Scientist: The surface this antibody Fv covers on the target, a Coriobacteriales endonuclease or one domain of it, includes a helix face and a neighbouring loop and strand.

The target is: MTTTSENENATMTEKELRDTALHLCTDYLEGRGWRDVTVDGDRIVATDGGETVLVTVRATMEPGSEALPTLDLTDDDVAAMRHACLLYLADHGDVDAIRHDAVAIAITGERRAKLRHLVGVWQWAERM

The starting Fv is: VH: QVQLVQSGAEVKKPGASVKVSCKGSGYGLNTVYMHWVRQAPGQRLEWIGEINIVKNKTKYNQKFKGRVTLTVDISASTAYMELSSLRSEDTAVYYCARSWFINGWWSIAIWGQGTLVTVSS VL: DVVMTQSPLSLPVTPGEPASISCRSSQSLVDSDGHTYLNWYLQKPGQSPQLLIYGVSNRASGVPDRFSGSGSGTDFTLKISRVEAEDVGVYYCMQMTHLPFTFGQGTKVEIK

The predicted pose of the binder on its target:
Amino acid sequence: MTTTSENENATMTEKELRDTALHLCTDYLEGRGWRDVTVDGDRIVATDGGETVLVTVRATMEPGSEALPTLDLTDDDVAAMRHACLLYLADHGDVDAIRHDAVAIAITGERRAKLRHLVGVWQWAERM
Amino acid sequence: QVQLVQSGAEVKKPGASVKVSCKGSGYGLNTVYMHWVRQAPGQRLEWIGEINIVKNKTKYNQKFKGRVTLTVDISASTAYMELSSLRSEDTAVYYCARSWFINGWWSIAIWGQGTLVTVSS
Amino acid sequence: DVVMTQSPLSLPVTPGEPASISCRSSQSLVDSDGHTYLNWYLQKPGQSPQLLIYGVSNRASGVPDRFSGSGSGTDFTLKISRVEAEDVGVYYCMQMTHLPFTFGQGTKVEIK
Repeated sequence: MTTTSENENATMTEKELRDTALHLCTDYLEGRGWRDVTVDGDRIVATDGGETVLVTVRATMEPGSEALPTLDLTDDDVAAMRHACLLYLADHGDVDAIRHDAVAIAITGERRAKLRHLVGVWQWAERM
Repeated sequence: QVQLVQSGAEVKKPGASVKVSCKGSGYGLNTVYMHWVRQAPGQRLEWIGEINIVKNKTKYNQKFKGRVTLTVDISASTAYMELSSLRSEDTAVYYCARSWFINGWWSIAIWGQGTLVTVSS
Repeated sequence: DVVMTQSPLSLPVTPGEPASISCRSSQSLVDSDGHTYLNWYLQKPGQSPQLLIYGVSNRASGVPDRFSGSGSGTDFTLKISRVEAEDVGVYYCMQMTHLPFTFGQGTKVEIK
């Protein structure tokens, strides 16, 4: 890609990094057989089996890295993820199981990235 | 289900231009790269170029120098390839194909159905 | 441009028997990141190409175990352990290491 040679100190803008990571995550989730994968603002909403899943995506540029990306979720992050699920439930009365996953993506090259997926940072299901 | 649906066949005279559309259904344009590839009758596949949809940046095969333009209309979920100054040698089936991210790789994986462009006098 | 050369160009097979297709590149396909961007596609009669193998040896989703890829540097092989009727079509190798990206001539596999 020629953009780095045109601006030697340029990195992806924050928006470009986020949008790239959202596209990569969408492909990843669809490749795992998830249904109705939709980007909603800065999150992904999808269905995994009978469960609604919200996905928070974190992205970094890590050229040449061999390491899996890390997720440093604070208590405030987890509280926000819980709150997002509760708002979704309030807006979607027929949802009986929901969770919030986190996905970290490190962009390591033009056509390469590393991905880590944490399932169920927060979750809820209606009792039967 | 991810699908790419292309515009219909075109018949053109030498010197004209053609603009082929490629509409993504479902998550069809939720990708980083869209590629265009053609196949003349009885010939191998030939890469025309790619557009990075996030950055709106293109790379072209130099063979098509100055004659090809790749664009995307995100609001219409449609990618376009325009080829100008058509010659009889440009008669081919033109494919759009999107990248797919799997196991750390971007690969050309999901293809449209193809659009036949016939250039004849 | 990197020239991709396939052999054989025509491959008639008996159902149930193995098939092997060679692909050779005019330059190494190992990129500066240490990865090799060599893919295999099948174009069935009247259809668009479909991805079989990416990164030399990785099967795409839904591709049966009878397909395998191997090789390194400039020499690559696609093998079908037991050919089935649905495997007929033209097989292409493709490199994505060097611009412009290039395809082999194709190998037409058909039932004899």

Colleague: All structures and binding effects here are predictions from modelled interfaces, not measurements. Numbering is sequential along each chain rather than by an antibody scheme. Binder residues are marked heavy or light; the rest are the target's.

Scientist: Is asparagine in place of heavy Trp100, with glutamate in place of light Met96, beneficial, detrimental or neutral?

Colleague: Predicted beneficial, so this becomes the running best. In CDR-H3, the tryptophan lies against Asp27 and Glu30 on the target helix, whereas asparagine only grazes Asp27. The CDR-L3 edit trades a faint touch on Arg111 for one on Thr4. A small polar residue may suit the acidic helix patch, but neither edit can take the credit alone.

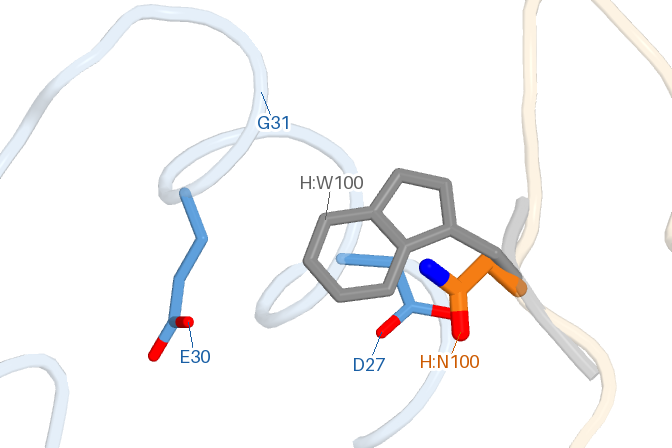
Asparagine (orange) in place of heavy Trp100 (gray), with target Asp27, Glu30 and Gly31 (blue). Dashes in these pictures mark polar contacts in a single prediction; some don't hold up in repeat predictions, and the text doesn't count them.

Scientist: With tryptophan in place of heavy Glu50, is the complex more or less stable?

Colleague: Far less stable, in the prediction. This CDR-H2 glutamate forms a salt bridge with Arg111, despite sitting near the like-charged Glu110. Tryptophan contacts both, plus Thr4, but that packing apparently cannot replace the charge pair.

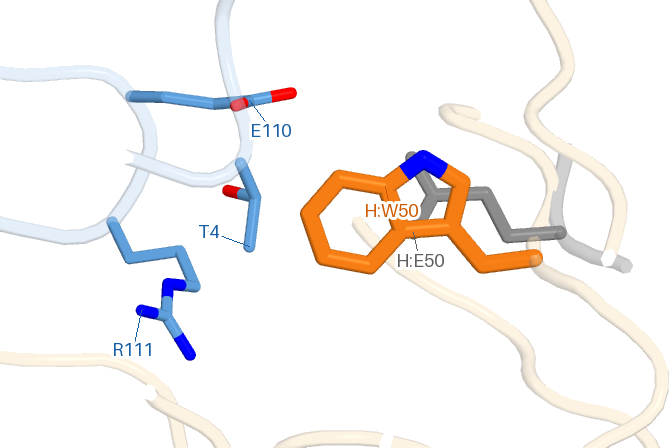
Tryptophan in place of heavy Glu50, with target Thr4, Glu110 and Arg111.

Scientist: What happens to affinity with leucine in place of heavy Tyr27 and phenylalanine in place of light Tyr37?

Colleague: Predicted affinity falls. The CDR-H1 tyrosine rests on Thr26 and Glu30, hydrogen-bonding to the latter. Leucine keeps Thr26 and reaches Val37 but loses Glu30. At light position 37, either ring just brushes Arg112. The missing bond to Glu30 is a plausible cost, though the edits are not separated.

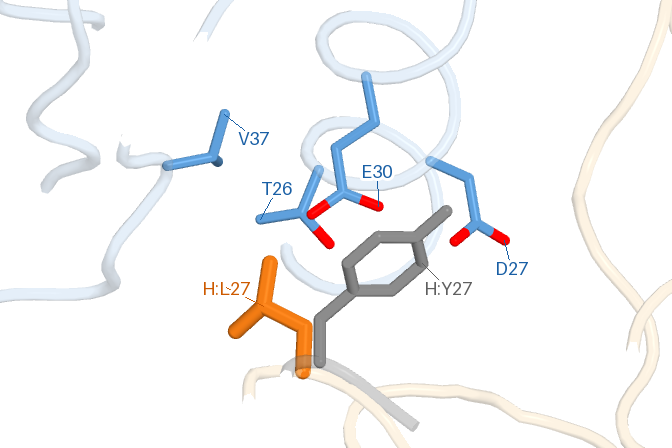
Leucine in place of heavy Tyr27, with target Thr26, Asp27, Glu30 and Val37.

Scientist: Does histidine in place of heavy Ser99 gain or lose binding?

Colleague: It is predicted to lose a great deal. The CDR-H3 serine skims Asp27, while histidine presses against Arg111, and heavy Tyr33 loses its hydrogen bond to the Glu110 backbone. The larger ring may crowd its neighbours.

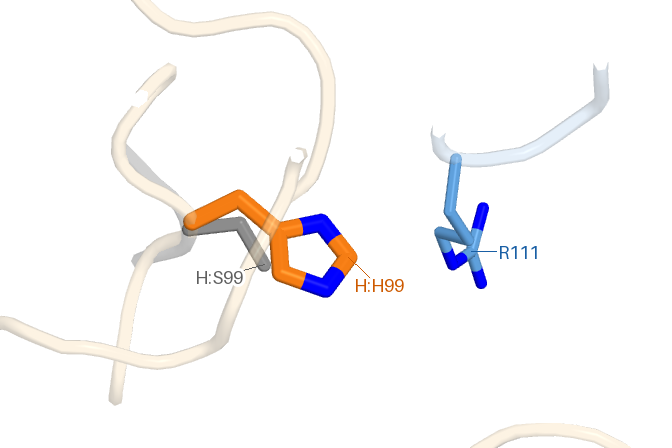
Histidine in place of heavy Ser99, with target Arg111.

Scientist: How does valine in place of heavy Lys55 affect complex formation?

Colleague: Formation is predicted to be disfavoured. The CDR-H2 lysine lies along Met12 and Glu16, while valine reaches only Glu16. Length probably helps here, as may positive charge near the glutamate.

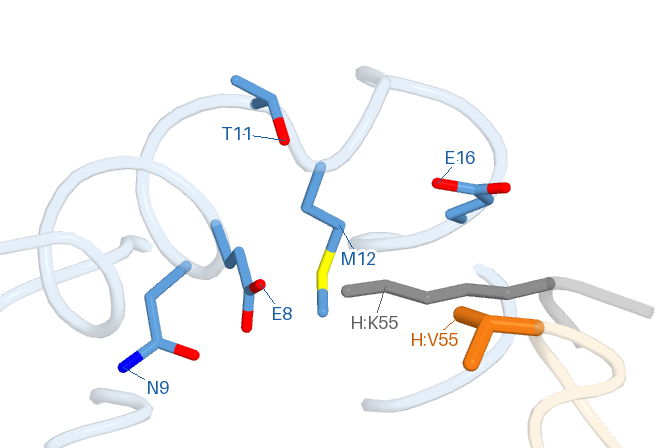
Valine in place of heavy Lys55, with target Glu8, Asn9, Thr11, Met12 and Glu16.

Scientist: Does isoleucine in place of heavy Val32 weaken or tighten the interaction?

Colleague: It weakens the modelled interaction. Both side chains sit against Thr20 and His23, so the direct contacts at this CDR-H1 position do not explain it.

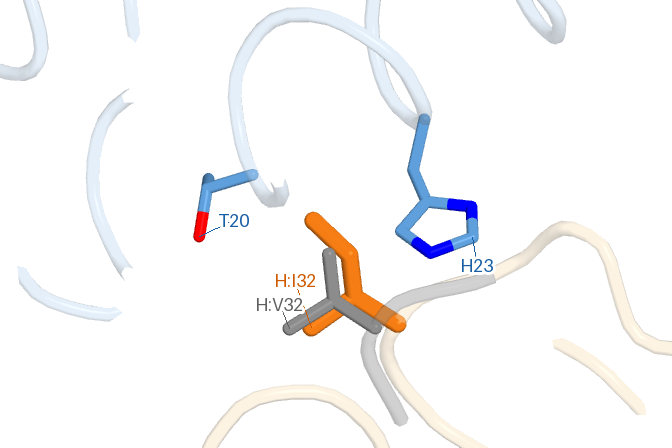
Isoleucine in place of heavy Val32, with target Thr20 and His23.

Scientist: Which label fits tyrosine in place of light Asp31?

Colleague: Strongly detrimental to predicted binding. The CDR-L1 aspartate hydrogen-bonds to Thr3 and Ser5 in the target's N-terminal tail. Tyrosine loses those bonds and hardly reaches Glu6. A compact carboxylate probably suits these small polar residues better.

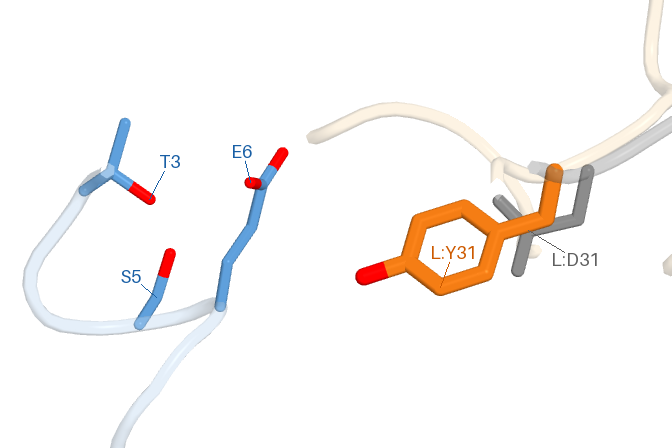
Tyrosine in place of light Asp31, with target Thr3, Ser5 and Glu6.

Scientist: How stable is the complex with glutamine in place of light His35?

Colleague: About equally stable, as computed, so the edit is not kept. The CDR-L1 histidine lies against Arg112 and hydrogen-bonds to it, while glutamine makes no lasting contact. Light Asp31 also loses its bonds to the tail, so lost hydrogen bonds alone do not settle an outcome.

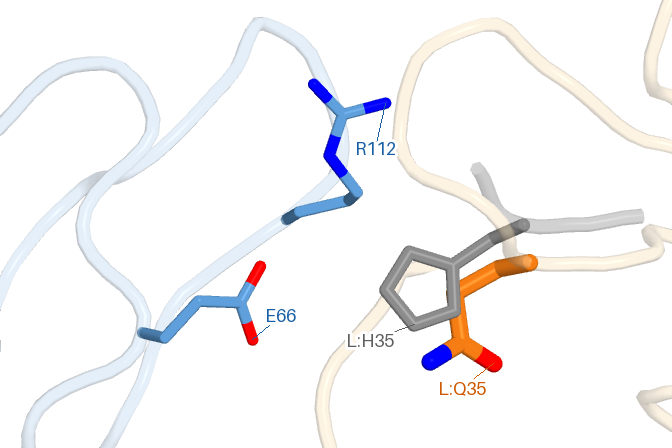
Glutamine in place of light His35, with target Glu66 and Arg112.

Scientist: Do lysine in place of heavy Arg98 and leucine in place of light Asp31 raise or reduce affinity?

Colleague: Together they reduce predicted affinity. Lysine preserves the CDR-H3 salt bridge to Asp27. Leucine still touches Thr3, but its side chain cannot hydrogen-bond to Thr3 or Ser5. That fits a preference for aspartate, although the lysine may contribute.

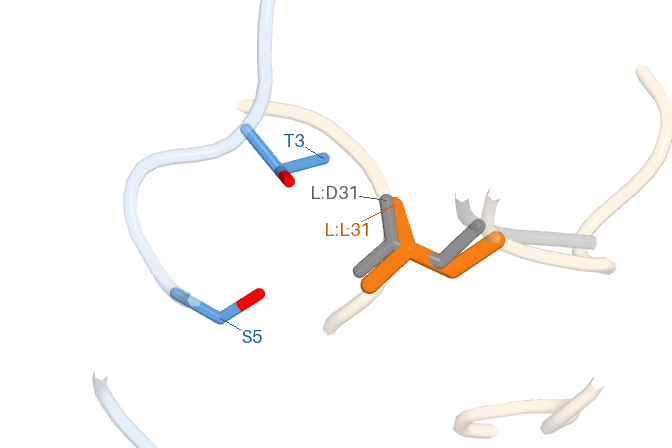
Leucine in place of light Asp31, with target Thr3 and Ser5.

Scientist: Is binding gained or lost with leucine in place of heavy Phe101 and arginine in place of light Ser32?

Colleague: A large loss is predicted. The CDR-H3 phenylalanine spans helix and strand, touching Leu24, Asp27 and Ala113, with a backbone hydrogen bond to Asp27. Leucine retains only Leu24. In CDR-L1, arginine gives up serine's hydrogen bond to Ser5 and merely grazes Thr3. Either edit, or both, could be responsible.

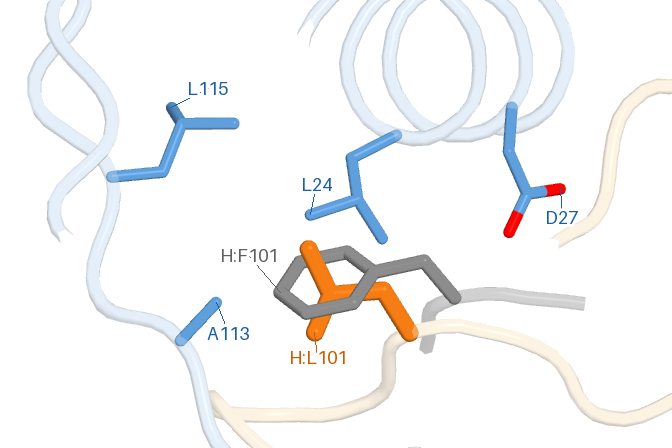
Leucine in place of heavy Phe101, with target Leu24, Asp27, Ala113 and Leu115.

Scientist: What does isoleucine in place of heavy Trp106 do to complex formation?

Colleague: Formation is predicted to be favoured, making this the running best. The CDR-H3 tryptophan touches Thr20, Leu24, Arg111 and Arg112. Isoleucine keeps only Leu24 and Arg111, including the backbone-to-backbone hydrogen bond with the latter. Meanwhile, the heavy Thr31 backbone bonds to His23 and heavy Val32 shifts onto Leu24. The smaller hydrophobic side chain may let CDR-H1 settle better against the helix.

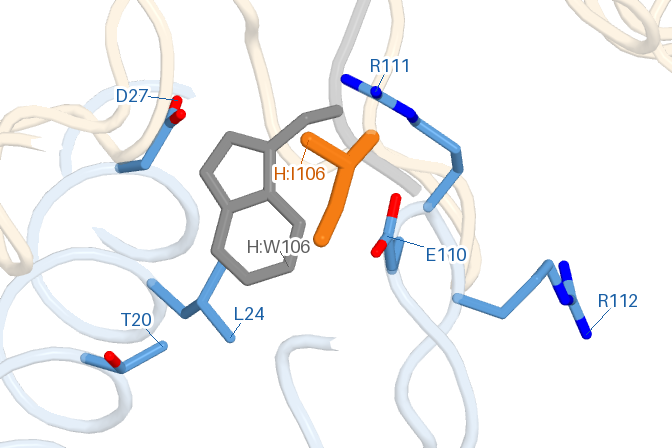
Isoleucine in place of heavy Trp106, with target Thr20, Leu24, Asp27, Glu110, Arg111 and Arg112.

Scientist: Is the interaction weaker or tighter with histidine in place of heavy Tyr33?

Colleague: Essentially unaffected in the prediction, so tyrosine stays. From CDR-H1, it bonds to the Glu110 backbone and leans on Arg111. Histidine touches and hydrogen-bonds to both residues, but heavy Tyr27 loses bonds to the Asp36 and Val37 backbones, perhaps offsetting that.

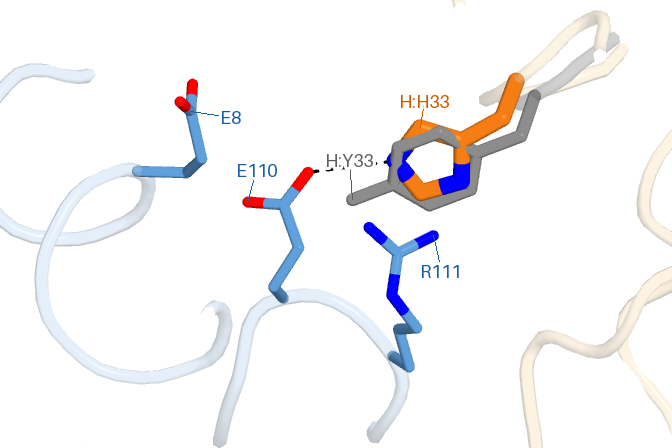
Histidine in place of heavy Tyr33, with target Glu8, Glu110 and Arg111.

Scientist: How would you label threonine in place of heavy Asn30?

Colleague: Predicted neutral, and it is not carried forward. Both small polar residues meet Thr26 from CDR-H1. Threonine adds a hydrogen bond from its backbone to His23, while heavy Tyr27 again loses its bonds to Asp36 and Val37, possibly an even trade.

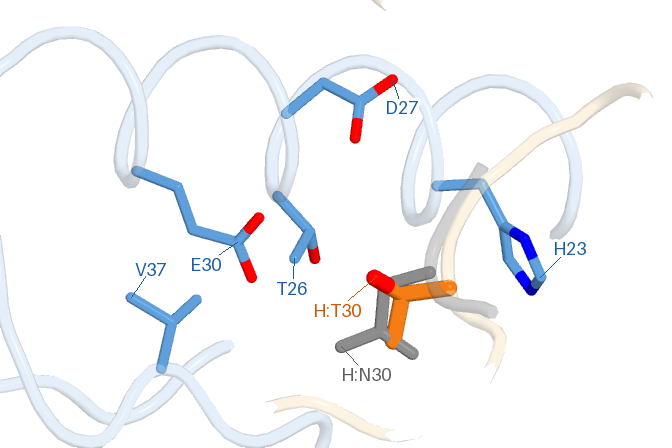
Threonine in place of heavy Asn30, with target His23, Thr26, Asp27, Glu30 and Val37.

Scientist: Would glutamate in place of heavy Ile102 make the complex more or less stable?

Colleague: More stable, as modelled, and it becomes the running best. Neither CDR-H3 side chain touches the target consistently, so direct contacts give no explanation. Elsewhere, light Ser32, light Glu96 and light Leu99 gain contacts with the tail. Glutamate may simply suit a position facing water.

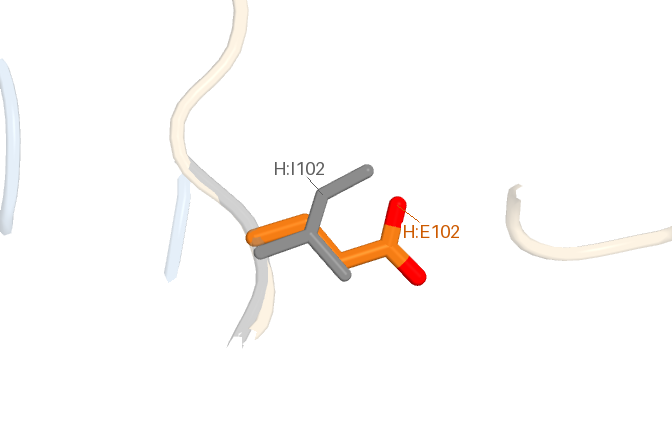
Close-up of glutamate in place of heavy Ile102.

Scientist: Does the variant with tyrosine in place of light Thr97 gain or lose binding?

Colleague: Predicted binding is about the same, so threonine stays. Its backbone, in CDR-L3, pairs with that of Thr4. Tyrosine moves the pairing to Ser5, lies against Thr4 and Glu6, and hydrogen-bonds to Glu6. However, light Ser32 and light Glu96 lose bonds to the tail, and light Asp31 sits near the like-charged Glu6, which may cancel the gains.

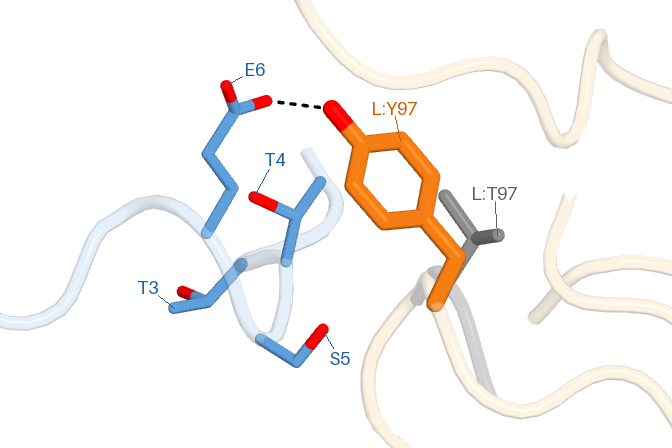
Tyrosine in place of light Thr97, with target Thr3, Thr4, Ser5 and Glu6.

Scientist: Which design is best overall?

Colleague: The one carrying heavy Asn100, heavy Glu102, heavy Ile106 and light Glu96. It is predicted to bind far better than the start, with a confidently modelled interface.

Its sequence is: VH: QVQLVQSGAEVKKPGASVKVSCKGSGYGLNTVYMHWVRQAPGQRLEWIGEINIVKNKTKYNQKFKGRVTLTVDISASTAYMELSSLRSEDTAVYYCARSNFENGWISIAIWGQGTLVTVSS VL: DVVMTQSPLSLPVTPGEPASISCRSSQSLVDSDGHTYLNWYLQKPGQSPQLLIYGVSNRASGVPDRFSGSGSGTDFTLKISRVEAEDVGVYYCMQETHLPFTFGQGTKVEIK

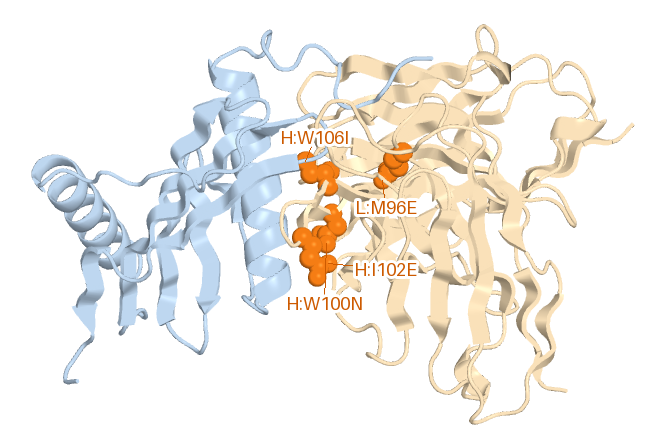
The whole final complex, with the target pale blue, the binder pale orange and side chains that differ from the start as orange spheres.

Scientist: What does this target want from a binder?

Colleague: Along the helix, the predictions favour aromatic heavy Phe101 reaching from Leu24 to the strand, heavy Tyr27 by Glu30, and long heavy Lys55 by Met12 and Glu16. Heavy Arg98 pairs with Asp27. At the neighbouring loop they favour complementary charges, with heavy Glu50 against Arg111 and heavy Lys59, never varied, against Glu110. Along the tail they favour small hydrogen-bonding residues, light Asp31 and light Ser32. Several of these preferences rest on paired edits.

They also favour moderate hydrophobic size at heavy position 106 and glutamate at heavy position 102. They argue against extra bulk at heavy positions 32, 50 and 99, and against swapping the acids at heavy position 50 or light position 31 for large rings.